# Nanobody swaps against a Planctomycetaceae PC4-like protein

The target is a transcriptional coactivator p15 (PC4) C-terminal domain-containing protein from Planctomycetaceae.

Target sequence: MTQQNQPIRRLRIGNIGAAIFENRTEEGKTFYNVQFTRGYRTDDGWKNTRSFGKDDLLAHAKLCDQAHSWICEQLQAEPSESIGDSEE

Starting nanobody, numbered sequentially along the chain: EVKLVESGGGLVQPGGSLRLSCAASGSDDIFFRMGWYRQTPGKQRDLVADIDLDGGTEYGDSVKGRFTISRDNTKNTVYLQMNSLKPEDTAVYYCYGALFGEDTYWGQGTQVTVSS

Predicted starting complex, target first:
Amino acid sequence: MTQQNQPIRRLRIGNIGAAIFENRTEEGKTFYNVQFTRGYRTDDGWKNTRSFGKDDLLAHAKLCDQAHSWICEQLQAEPSESIGDSEE
Amino acid sequence: EVKLVESGGGLVQPGGSLRLSCAASGSDDIFFRMGWYRQTPGKQRDLVADIDLDGGTEYGDSVKGRFTISRDNTKNTVYLQMNSLKPEDTAVYYCYGALFGEDTYWGQGTQVTVSS
């Protein structure tokens, strides 16, 4: 697993965010990881959680679909860099 | 280092207007929500207004119709136009910004005083 500093892409629907990270294996193969977060209001401003309620699930699913599509587009744009390598 | 810098506070007569600004520096990310809370001594902070990246707004009940929030996402900056100011609007106004996966960022506060 190569190092991960900043997301290369952020997606959002309402108060739910997806952060996409680009990584490389030691062999130079590109792979992506996605982290999801939901923001909510408190008396001290907005807080973050990795838990999602019933009413968040469809937006979460849409973000999964958007992130997946974006990642697939990146991998298609780099077919020679991703050929044959496995993810680690 | 992420910093929020408020400006535009001060002393104003009842019925007057002020415009607050808050600019974020040191962040590579655009806050998904920015806004203002205010606090008087001995009381909890109250929401004044905030605005998301899509322009969705929320206002505290006591300021609806008098205050207008807006933002410039290219500058990561939020503005609060305060009209028809009343003595009960006197408070320290704190800018805030929210990023996914991080605790809320707060400014140091700017004093607004509405007095004859």
């Amino acid at each position: 697993m190569t190092q991960q500093n900043q997301p290369i892409r952020r997606l959002r629907i309402g108060n739910i965010g997806a952060a996409i990270f680009e990584n490389r294996t030691e062999e130079g193969k590109t792979f992506y990881n996605v982290q999801f977060t939901r923001g909510y209001r408190t008396d001290d401003g907005w807080k973050n959680t990795r838990s999602f309620g019933k009413d968040d699930l469809l937006a979460h699913a849409k973000l999964c679909d958007q992130a997946h599509s974006w990642i697939c587009e990146q991998l298609q744009a780099e077919p020679s860099e991703s050929i044959g390598d496995s993810e680690e | 280092e992420v910093k929020l810098v408020e400006s535009g506070g001060g002393l104003v007569q009842p019925g007057g207007s002020l415009r607050l600004s808050c600019a974020a520096s040191g962040s590579d990310d655009i806050f998904f929500r920015m806004g203002w809370y205010r606090q008087t001594p001995g009381k909890q902070r109250d929401l004044v207004a905030d605005i998301d990246l899509d322009g969705g707004t929320e206002y505290g009940d006591s300021v609806k119709g008098r205050f207008t929030i807006s933002r410039d996402n290219t500058k990561n900056t939020v503005y609060l136009q305060m009209n028809s100011l009343k003595p009960e609007d006197t408070a320290v106004y704190y800018c805030y910004g929210a990023l996914f996966g991080e605790d809320t960022y707060w400014g140091q506060g700017t004093q607004v005083t509405v007095s004859s």

All structures and binding effects here are computed, not measured, and may be mistaken.

## 1. Aspartate 54 to histidine

The binder's Asp54, in CDR2, forms a salt bridge with the target's Arg12. Swapping it is predicted to be damaging, and the starting design remains the running best. The mutant has no reliable placement on the target, plausibly because histidine lacks the negative charge that pairs with arginine.

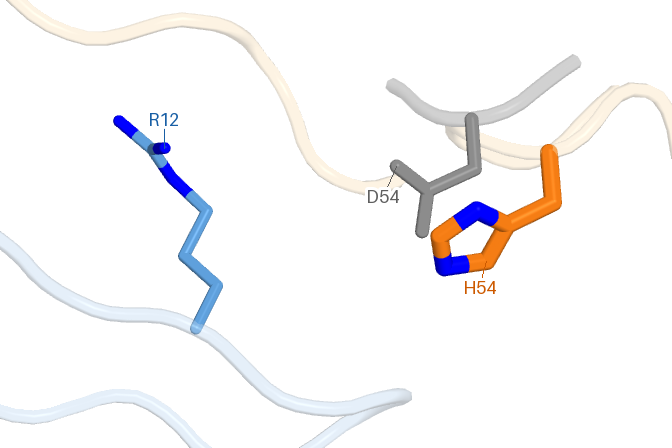
Aspartate 54 to histidine near the target's Arg12, with the old side chain gray, the new one orange and target residues blue. The close-ups each come from a single predicted structure, whose polar contacts are dashed; some don't hold up in repeat predictions, and the text doesn't count them.

## 2. Leucine 53 to isoleucine

Neighboring Leu53 rests against the same target arginine. The swap is predicted to be harmless but is not kept. Isoleucine only grazes Arg12, suggesting that this contact contributes little.

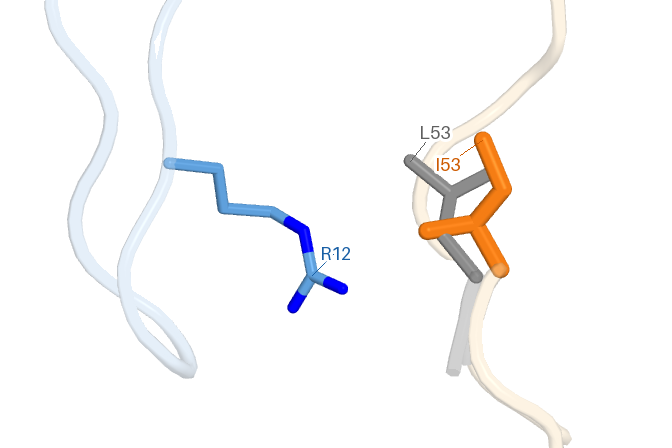
Leucine 53 to isoleucine, with the target's Arg12.

## 3. Arginine 33 to glutamate

In CDR1, Arg33 lies against the target's Trp46 and near the like charge of its Arg41. The predicted effect is negative, so arginine stays. No dependable pose emerges. Although charge reversal looks attractive, a short acidic side chain may cover the tryptophan poorly.

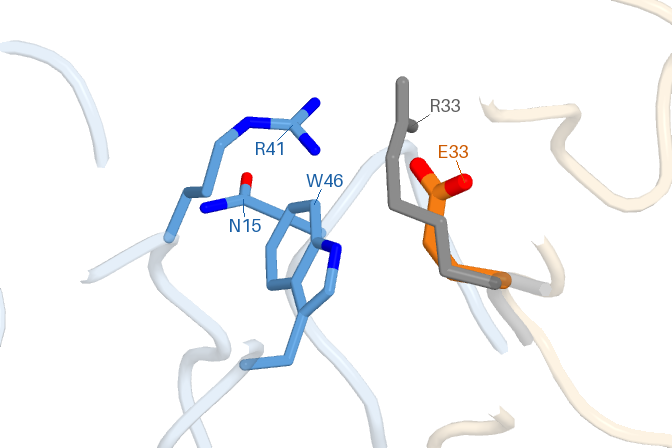
Arginine 33 to glutamate, with the target's Asn15, Arg41 and Trp46.

## 4. Aspartate 28 to isoleucine

Asp28, also in CDR1, has no lasting contact with the target. This swap is predicted to be advantageous, and the mutant becomes the running best. Isoleucine makes no lasting contact either, so the contacts do not explain the gain.

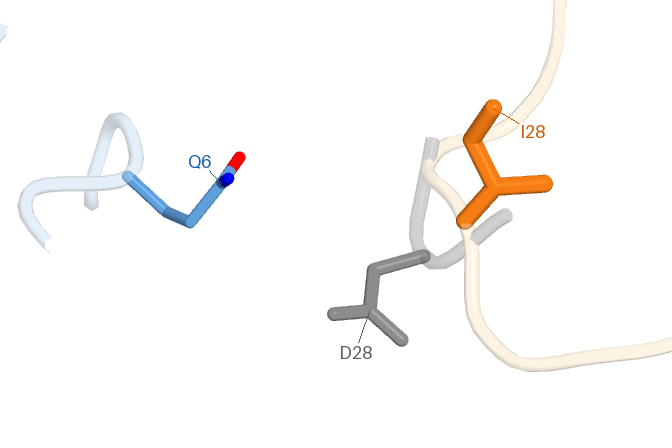
Aspartate 28 to isoleucine, with the target's Gln6.

## 5. Alanine 98 to isoleucine

Ala98, in CDR3, sits against the target's Trp46. The mutant's predicted effect is strongly negative, and it is dropped. Its position on the target becomes uncertain. Isoleucine branches right beside the backbone, where there may be little room.

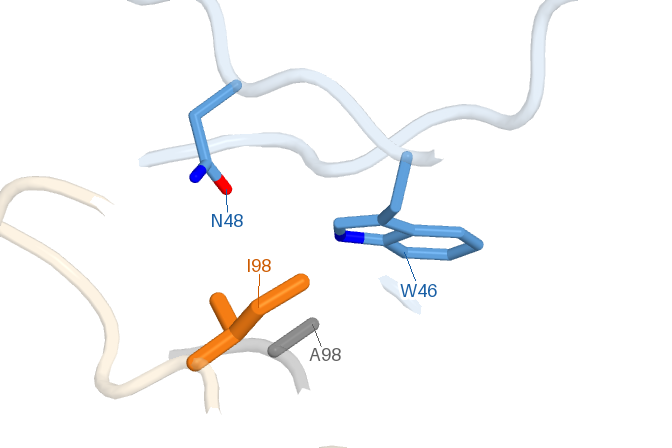
Alanine 98 to isoleucine, with the target's Trp46 and Asn48.

## 6. Glycine 101 to proline

Gly101, in CDR3, makes a backbone hydrogen bond to the target's Asn48. Proline is predicted to be helpful and joins the running best. It keeps that bond and meets the target's Ala19 and Phe21, while the binder's Phe100 shifts from target residues Asn15, Ile16 and Thr37 toward Arg10, Ala18 and Ala19. Added nonpolar contact or a less flexible loop could account for the gain.

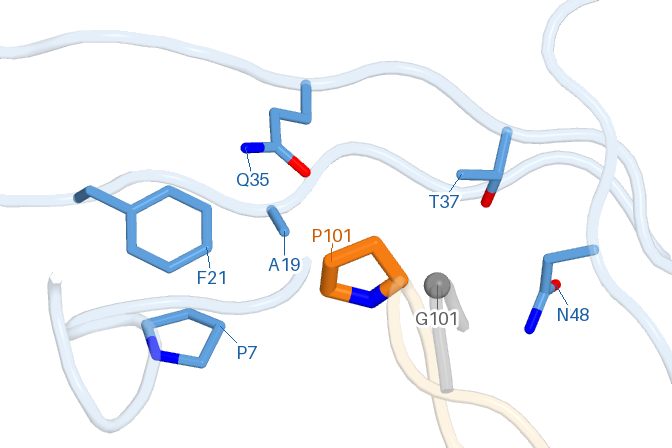
Glycine 101 to proline, with target residues including Ala19, Phe21 and Asn48.

## 7. Alanine 98 to phenylalanine

In the running best, Ala98 still touches the target's Trp46. The swap is predicted to be tolerated, with no clear gain, and is not adopted. The ring reaches the target's Gly39, Trp46, Lys47 and Asn48, so shape probably matters more than bulk here. Losses may offset this: the binder's Phe32 leaves Trp46, and its Asp50 loses a salt bridge to the target's Arg41.

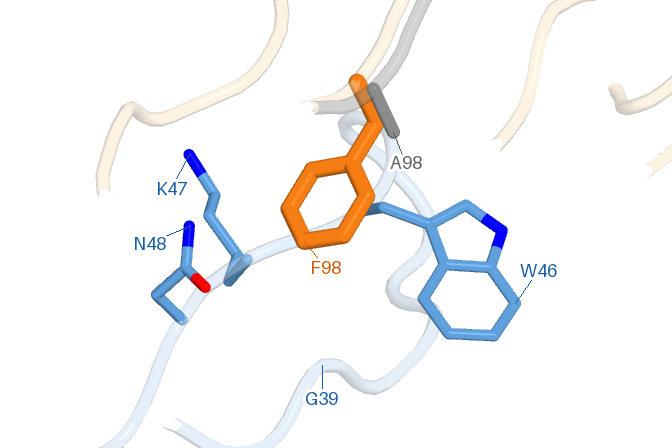
Alanine 98 to phenylalanine, with the target's Gly39, Trp46, Lys47 and Asn48.

## 8. Alanine 98 to phenylalanine and proline 101 to alanine

Ala98 contacts the target's Trp46, while Pro101 touches its Ala19 and Phe21 and bonds to Asn48. Together the swaps are predicted to be advantageous, and both enter the running best.

Phe98 makes the same contacts as in the previous mutant. Ala101 touches the target's Gln35 and forms backbone hydrogen bonds with Thr37 and Asn48. Since Phe98 alone is neutral, alanine appears to make the difference in this setting, perhaps because it has the backbone NH that proline lacks.

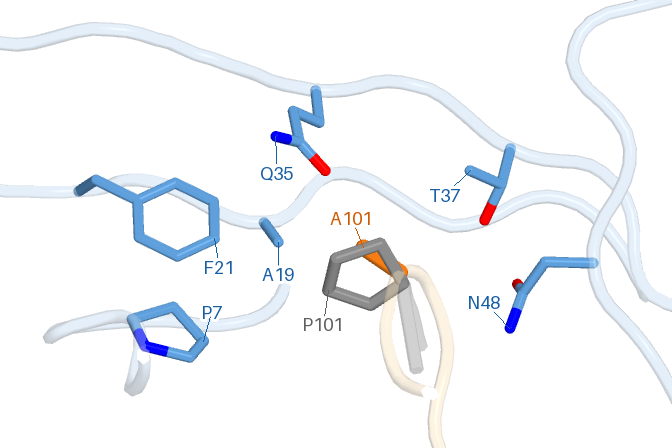
Proline 101 to alanine, with target residues including Gln35, Thr37 and Asn48.

## 9. Phenylalanine 32 to proline and leucine 53 to aspartate

Phe32, in CDR1, touches the target's Arg12 and Trp46, while Leu53 now only brushes Arg12. The pair is predicted to be harmful and is discarded. Pro32 retains only Arg12, and Asp53 gains a salt bridge to it. Proline may distort CDR1, or aspartate may crowd the binder's acidic Asp54; this mutant cannot separate the two.

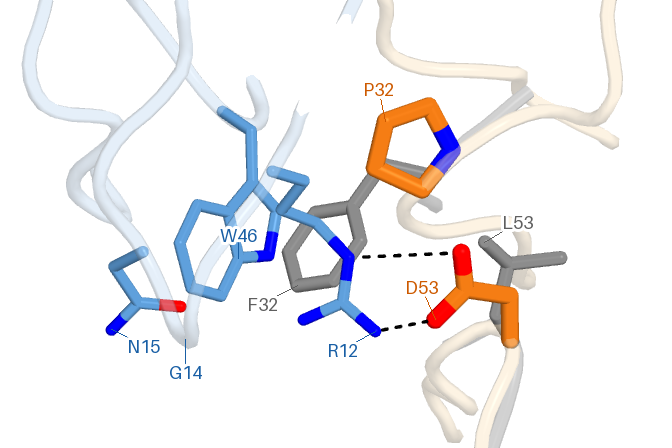
Phenylalanine 32 to proline and leucine 53 to aspartate, with target residues including Arg12 and Trp46.

## 10. Glutamate 58 to arginine and leucine 99 to valine

Glu58, in CDR2, forms a salt bridge with the target's Arg41. Leu99, in CDR3, leans on the target's Arg10 and bonds to Asn48 through its backbone. The predicted effect is strongly negative, and neither swap is kept. No trustworthy complex is found. Repulsion between arginines, a poorly fitting valine or both could be responsible.

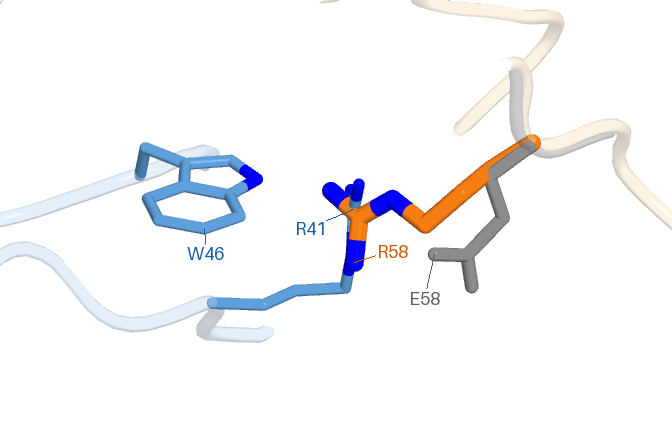
Glutamate 58 to arginine, laid onto the earlier design's pose, with the target's Arg41 and Trp46.

## 11. Phenylalanine 32 to aspartate and phenylalanine 100 to tryptophan

Phe32 contacts the target's Arg12 and Trp46. Phe100 covers its Arg12, Asn15, Ile16 and Gly17, with a backbone bond to Arg10. This mutant is predicted to be very damaging, leaving the running best unchanged.

Asp32 hardly reaches the target's arginines. Trp100 trades Ile16 for the target's Gly39, which the binder's Phe98 loses. Either the missing ring at 32 or crowding at 100 might be the cause.

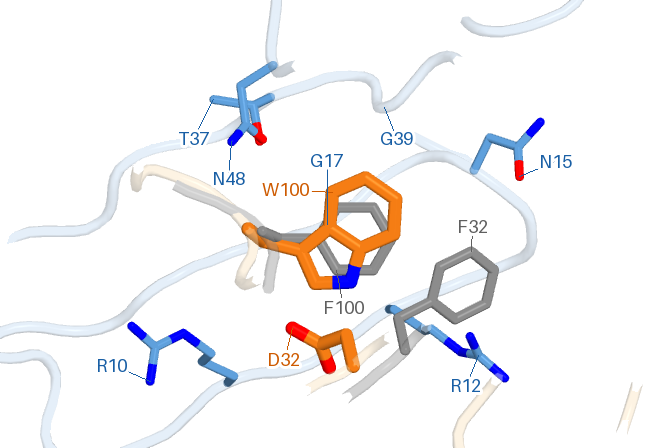
Phenylalanine 32 to aspartate and phenylalanine 100 to tryptophan, with target residues including Arg10, Arg12 and Gly39.

## 12. Phenylalanine 98 to glutamate and leucine 99 to tyrosine

Phe98 spans the target's Gly39, Trp46, Lys47 and Asn48, and Leu99 meets its Arg10 and Asn48. The combination is predicted to be severely harmful and is rejected. The binding pose is left unresolved. Burying a charge beside Trp46 could be costly, though the larger tyrosine may also interfere.

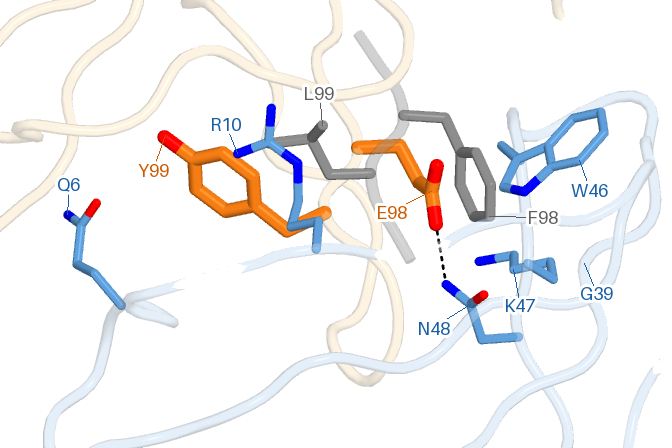
Phenylalanine 98 to glutamate and leucine 99 to tyrosine, with target residues including Arg10, Trp46 and Asn48.

## 13. Phenylalanine 32 to tryptophan

Phe32 lies against both Arg12 and Trp46 of the target. The predicted effect is neutral, and phenylalanine stays. Tryptophan keeps Arg12 but lets go of Trp46. That lost contact alone therefore probably does not explain the earlier mutants with proline or aspartate here.

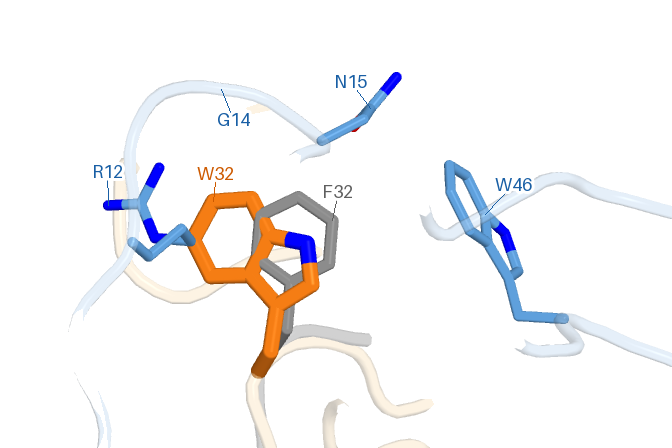
Phenylalanine 32 to tryptophan, with target residues including Arg12 and Trp46.

## 14. Arginine 33 to methionine

Arg33 still touches the target's Trp46 close to the positive Arg41. The predicted effect is positive, making this mutant the running best. Methionine keeps the tryptophan contact without the like charge, although the binder's Glu58 loses its salt bridge to Arg41. Taken with the glutamate result, this suggests that the site prefers a long, uncharged side chain.

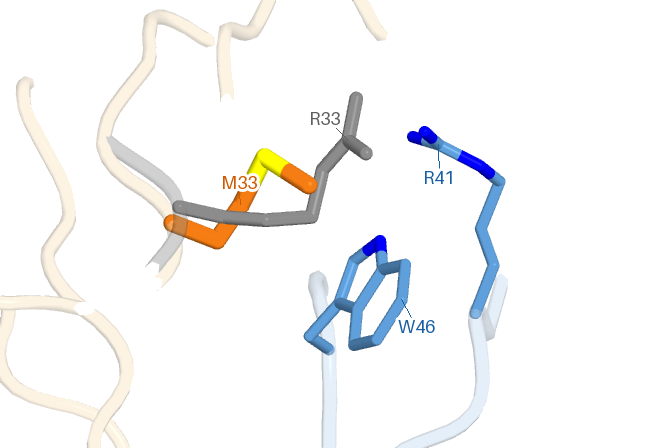
Arginine 33 to methionine, with the target's Arg41 and Trp46.

## 15. Glutamate 102 to glutamine and threonine 104 to proline

In CDR3, Glu102 forms a salt bridge with the target's Arg10, a hydrogen bond with Gln6 and a backbone bond with Asn48. Thr104 hydrogen-bonds to the backbone of the target's Trp46. The pair is predicted to be damaging and is not carried forward. Gln102 keeps only the Asn48 bond, and Pro104 scarcely meets Trp46. Lost polar contacts at either position could explain this.

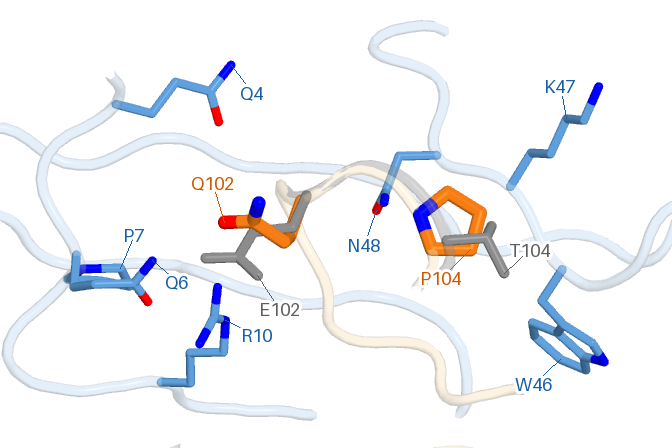
Glutamate 102 to glutamine and threonine 104 to proline, with target residues including Arg10, Trp46 and Asn48.

## 16. Glutamate 102 to glutamine

Here only Glu102, partner of the target's Gln6, Arg10 and Asn48, changes. The swap is predicted to be harmless, and the running best stands. Glutamine keeps the Asn48 bond and hydrogen-bonds to Arg10. The charge thus seems dispensable, which implicates Pro104 in the previous loss.

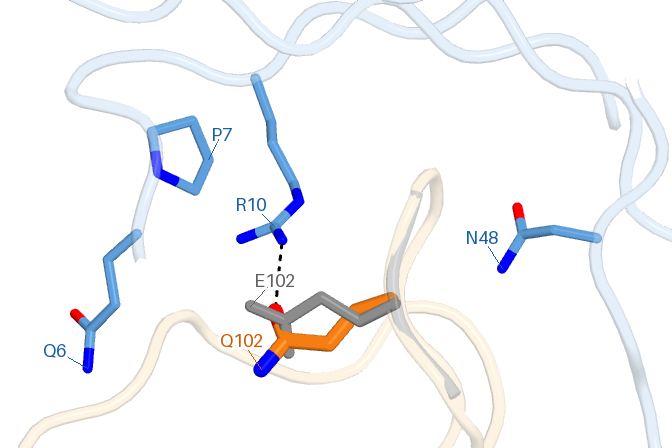
Glutamate 102 to glutamine, with the target's Gln6, Pro7, Arg10 and Asn48.

## 17. Tyrosine 96 to arginine

Tyr96, at the base of CDR3, rests on the target's Gly45. Arginine is predicted to be very harmful and is dropped. It bonds to the backbone of the target's Trp46, but the binder's framework Tyr37 loses its hold on target residues Thr42, Asp43 and Gly45. Tyr96 probably helps seat that target loop against the framework.

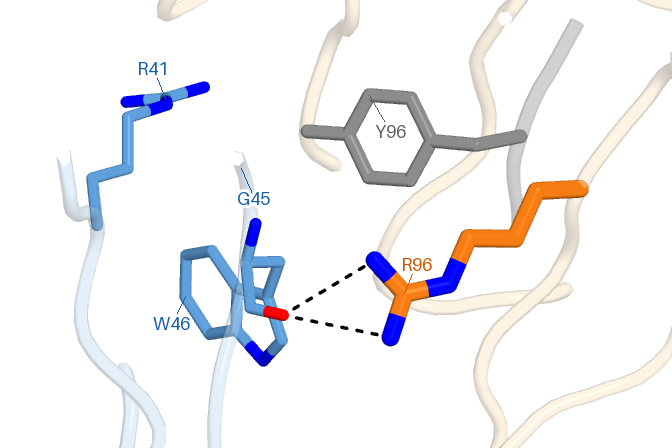
Tyrosine 96 to arginine, with the target's Arg41, Gly45 and Trp46.

## 18. Glutamate 102 to asparagine

Glu102 again starts in contact with the target's Gln6, Arg10 and Asn48. The predicted effect is negative, so glutamate stays. Asparagine bonds to the same partners as glutamine, so the contacts alone do not explain the difference. Its shorter side chain may reach Arg10 less comfortably.

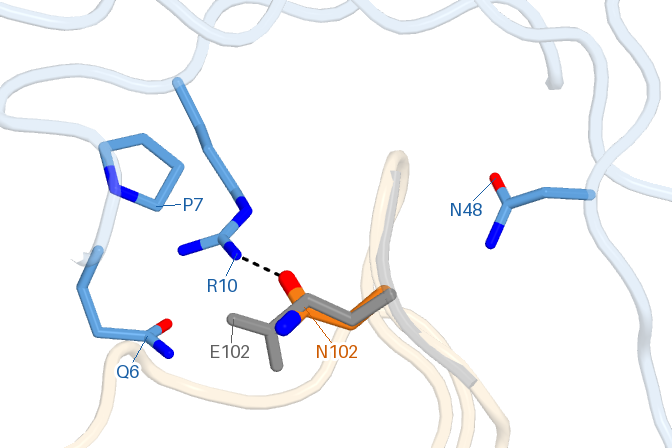
Glutamate 102 to asparagine, with the target's Gln6, Pro7, Arg10 and Asn48.

## The final design and what the target wants

The overall best is mutant 14, carrying Ile28, Met33, Phe98 and Ala101. It has a confidently modelled interface and is predicted to bind far better than the start.

Final sequence: EVKLVESGGGLVQPGGSLRLSCAASGSIDIFFMMGWYRQTPGKQRDLVADIDLDGGTEYGDSVKGRFTISRDNTKNTVYLQMNSLKPEDTAVYYCYGFLFAEDTYWGQGTQVTVSS

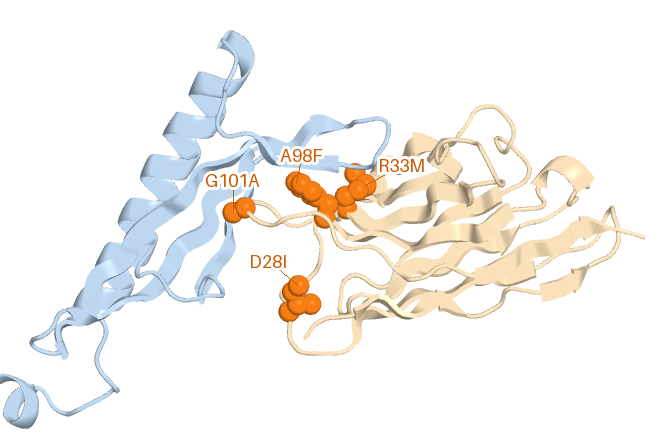
The final complex, with the target pale blue, the binder pale orange and side chains that differ from the start as orange spheres.

The predictions favor a CDR3 that hydrogen-bonds to the target's Asn48 through the backbone of binder positions 99, 101 and 102. They support alanine at 101, the length of glutamate or glutamine at 102, threonine at 104, and keeping Leu99 and Phe100. Around the target's Trp46 and the preceding loop, they favor uncharged binder side chains: methionine at 33, phenylalanine at 98 paired with Ala101, and tyrosines at 37 and 96. Either phenylalanine or tryptophan suits position 32, and Ile28 helps for reasons unknown.

The target's Arg10, Arg12 and Arg41 pair with the binder's Asp29, Asp54 and Asp50 respectively, though only Asp54 is tested. Extra acidic residues bring no predicted gain in any mutant tried. The predictions argue against charge at 33, arginine at 96, isoleucine at 98, asparagine at 102, histidine at 54 and probably proline at 104.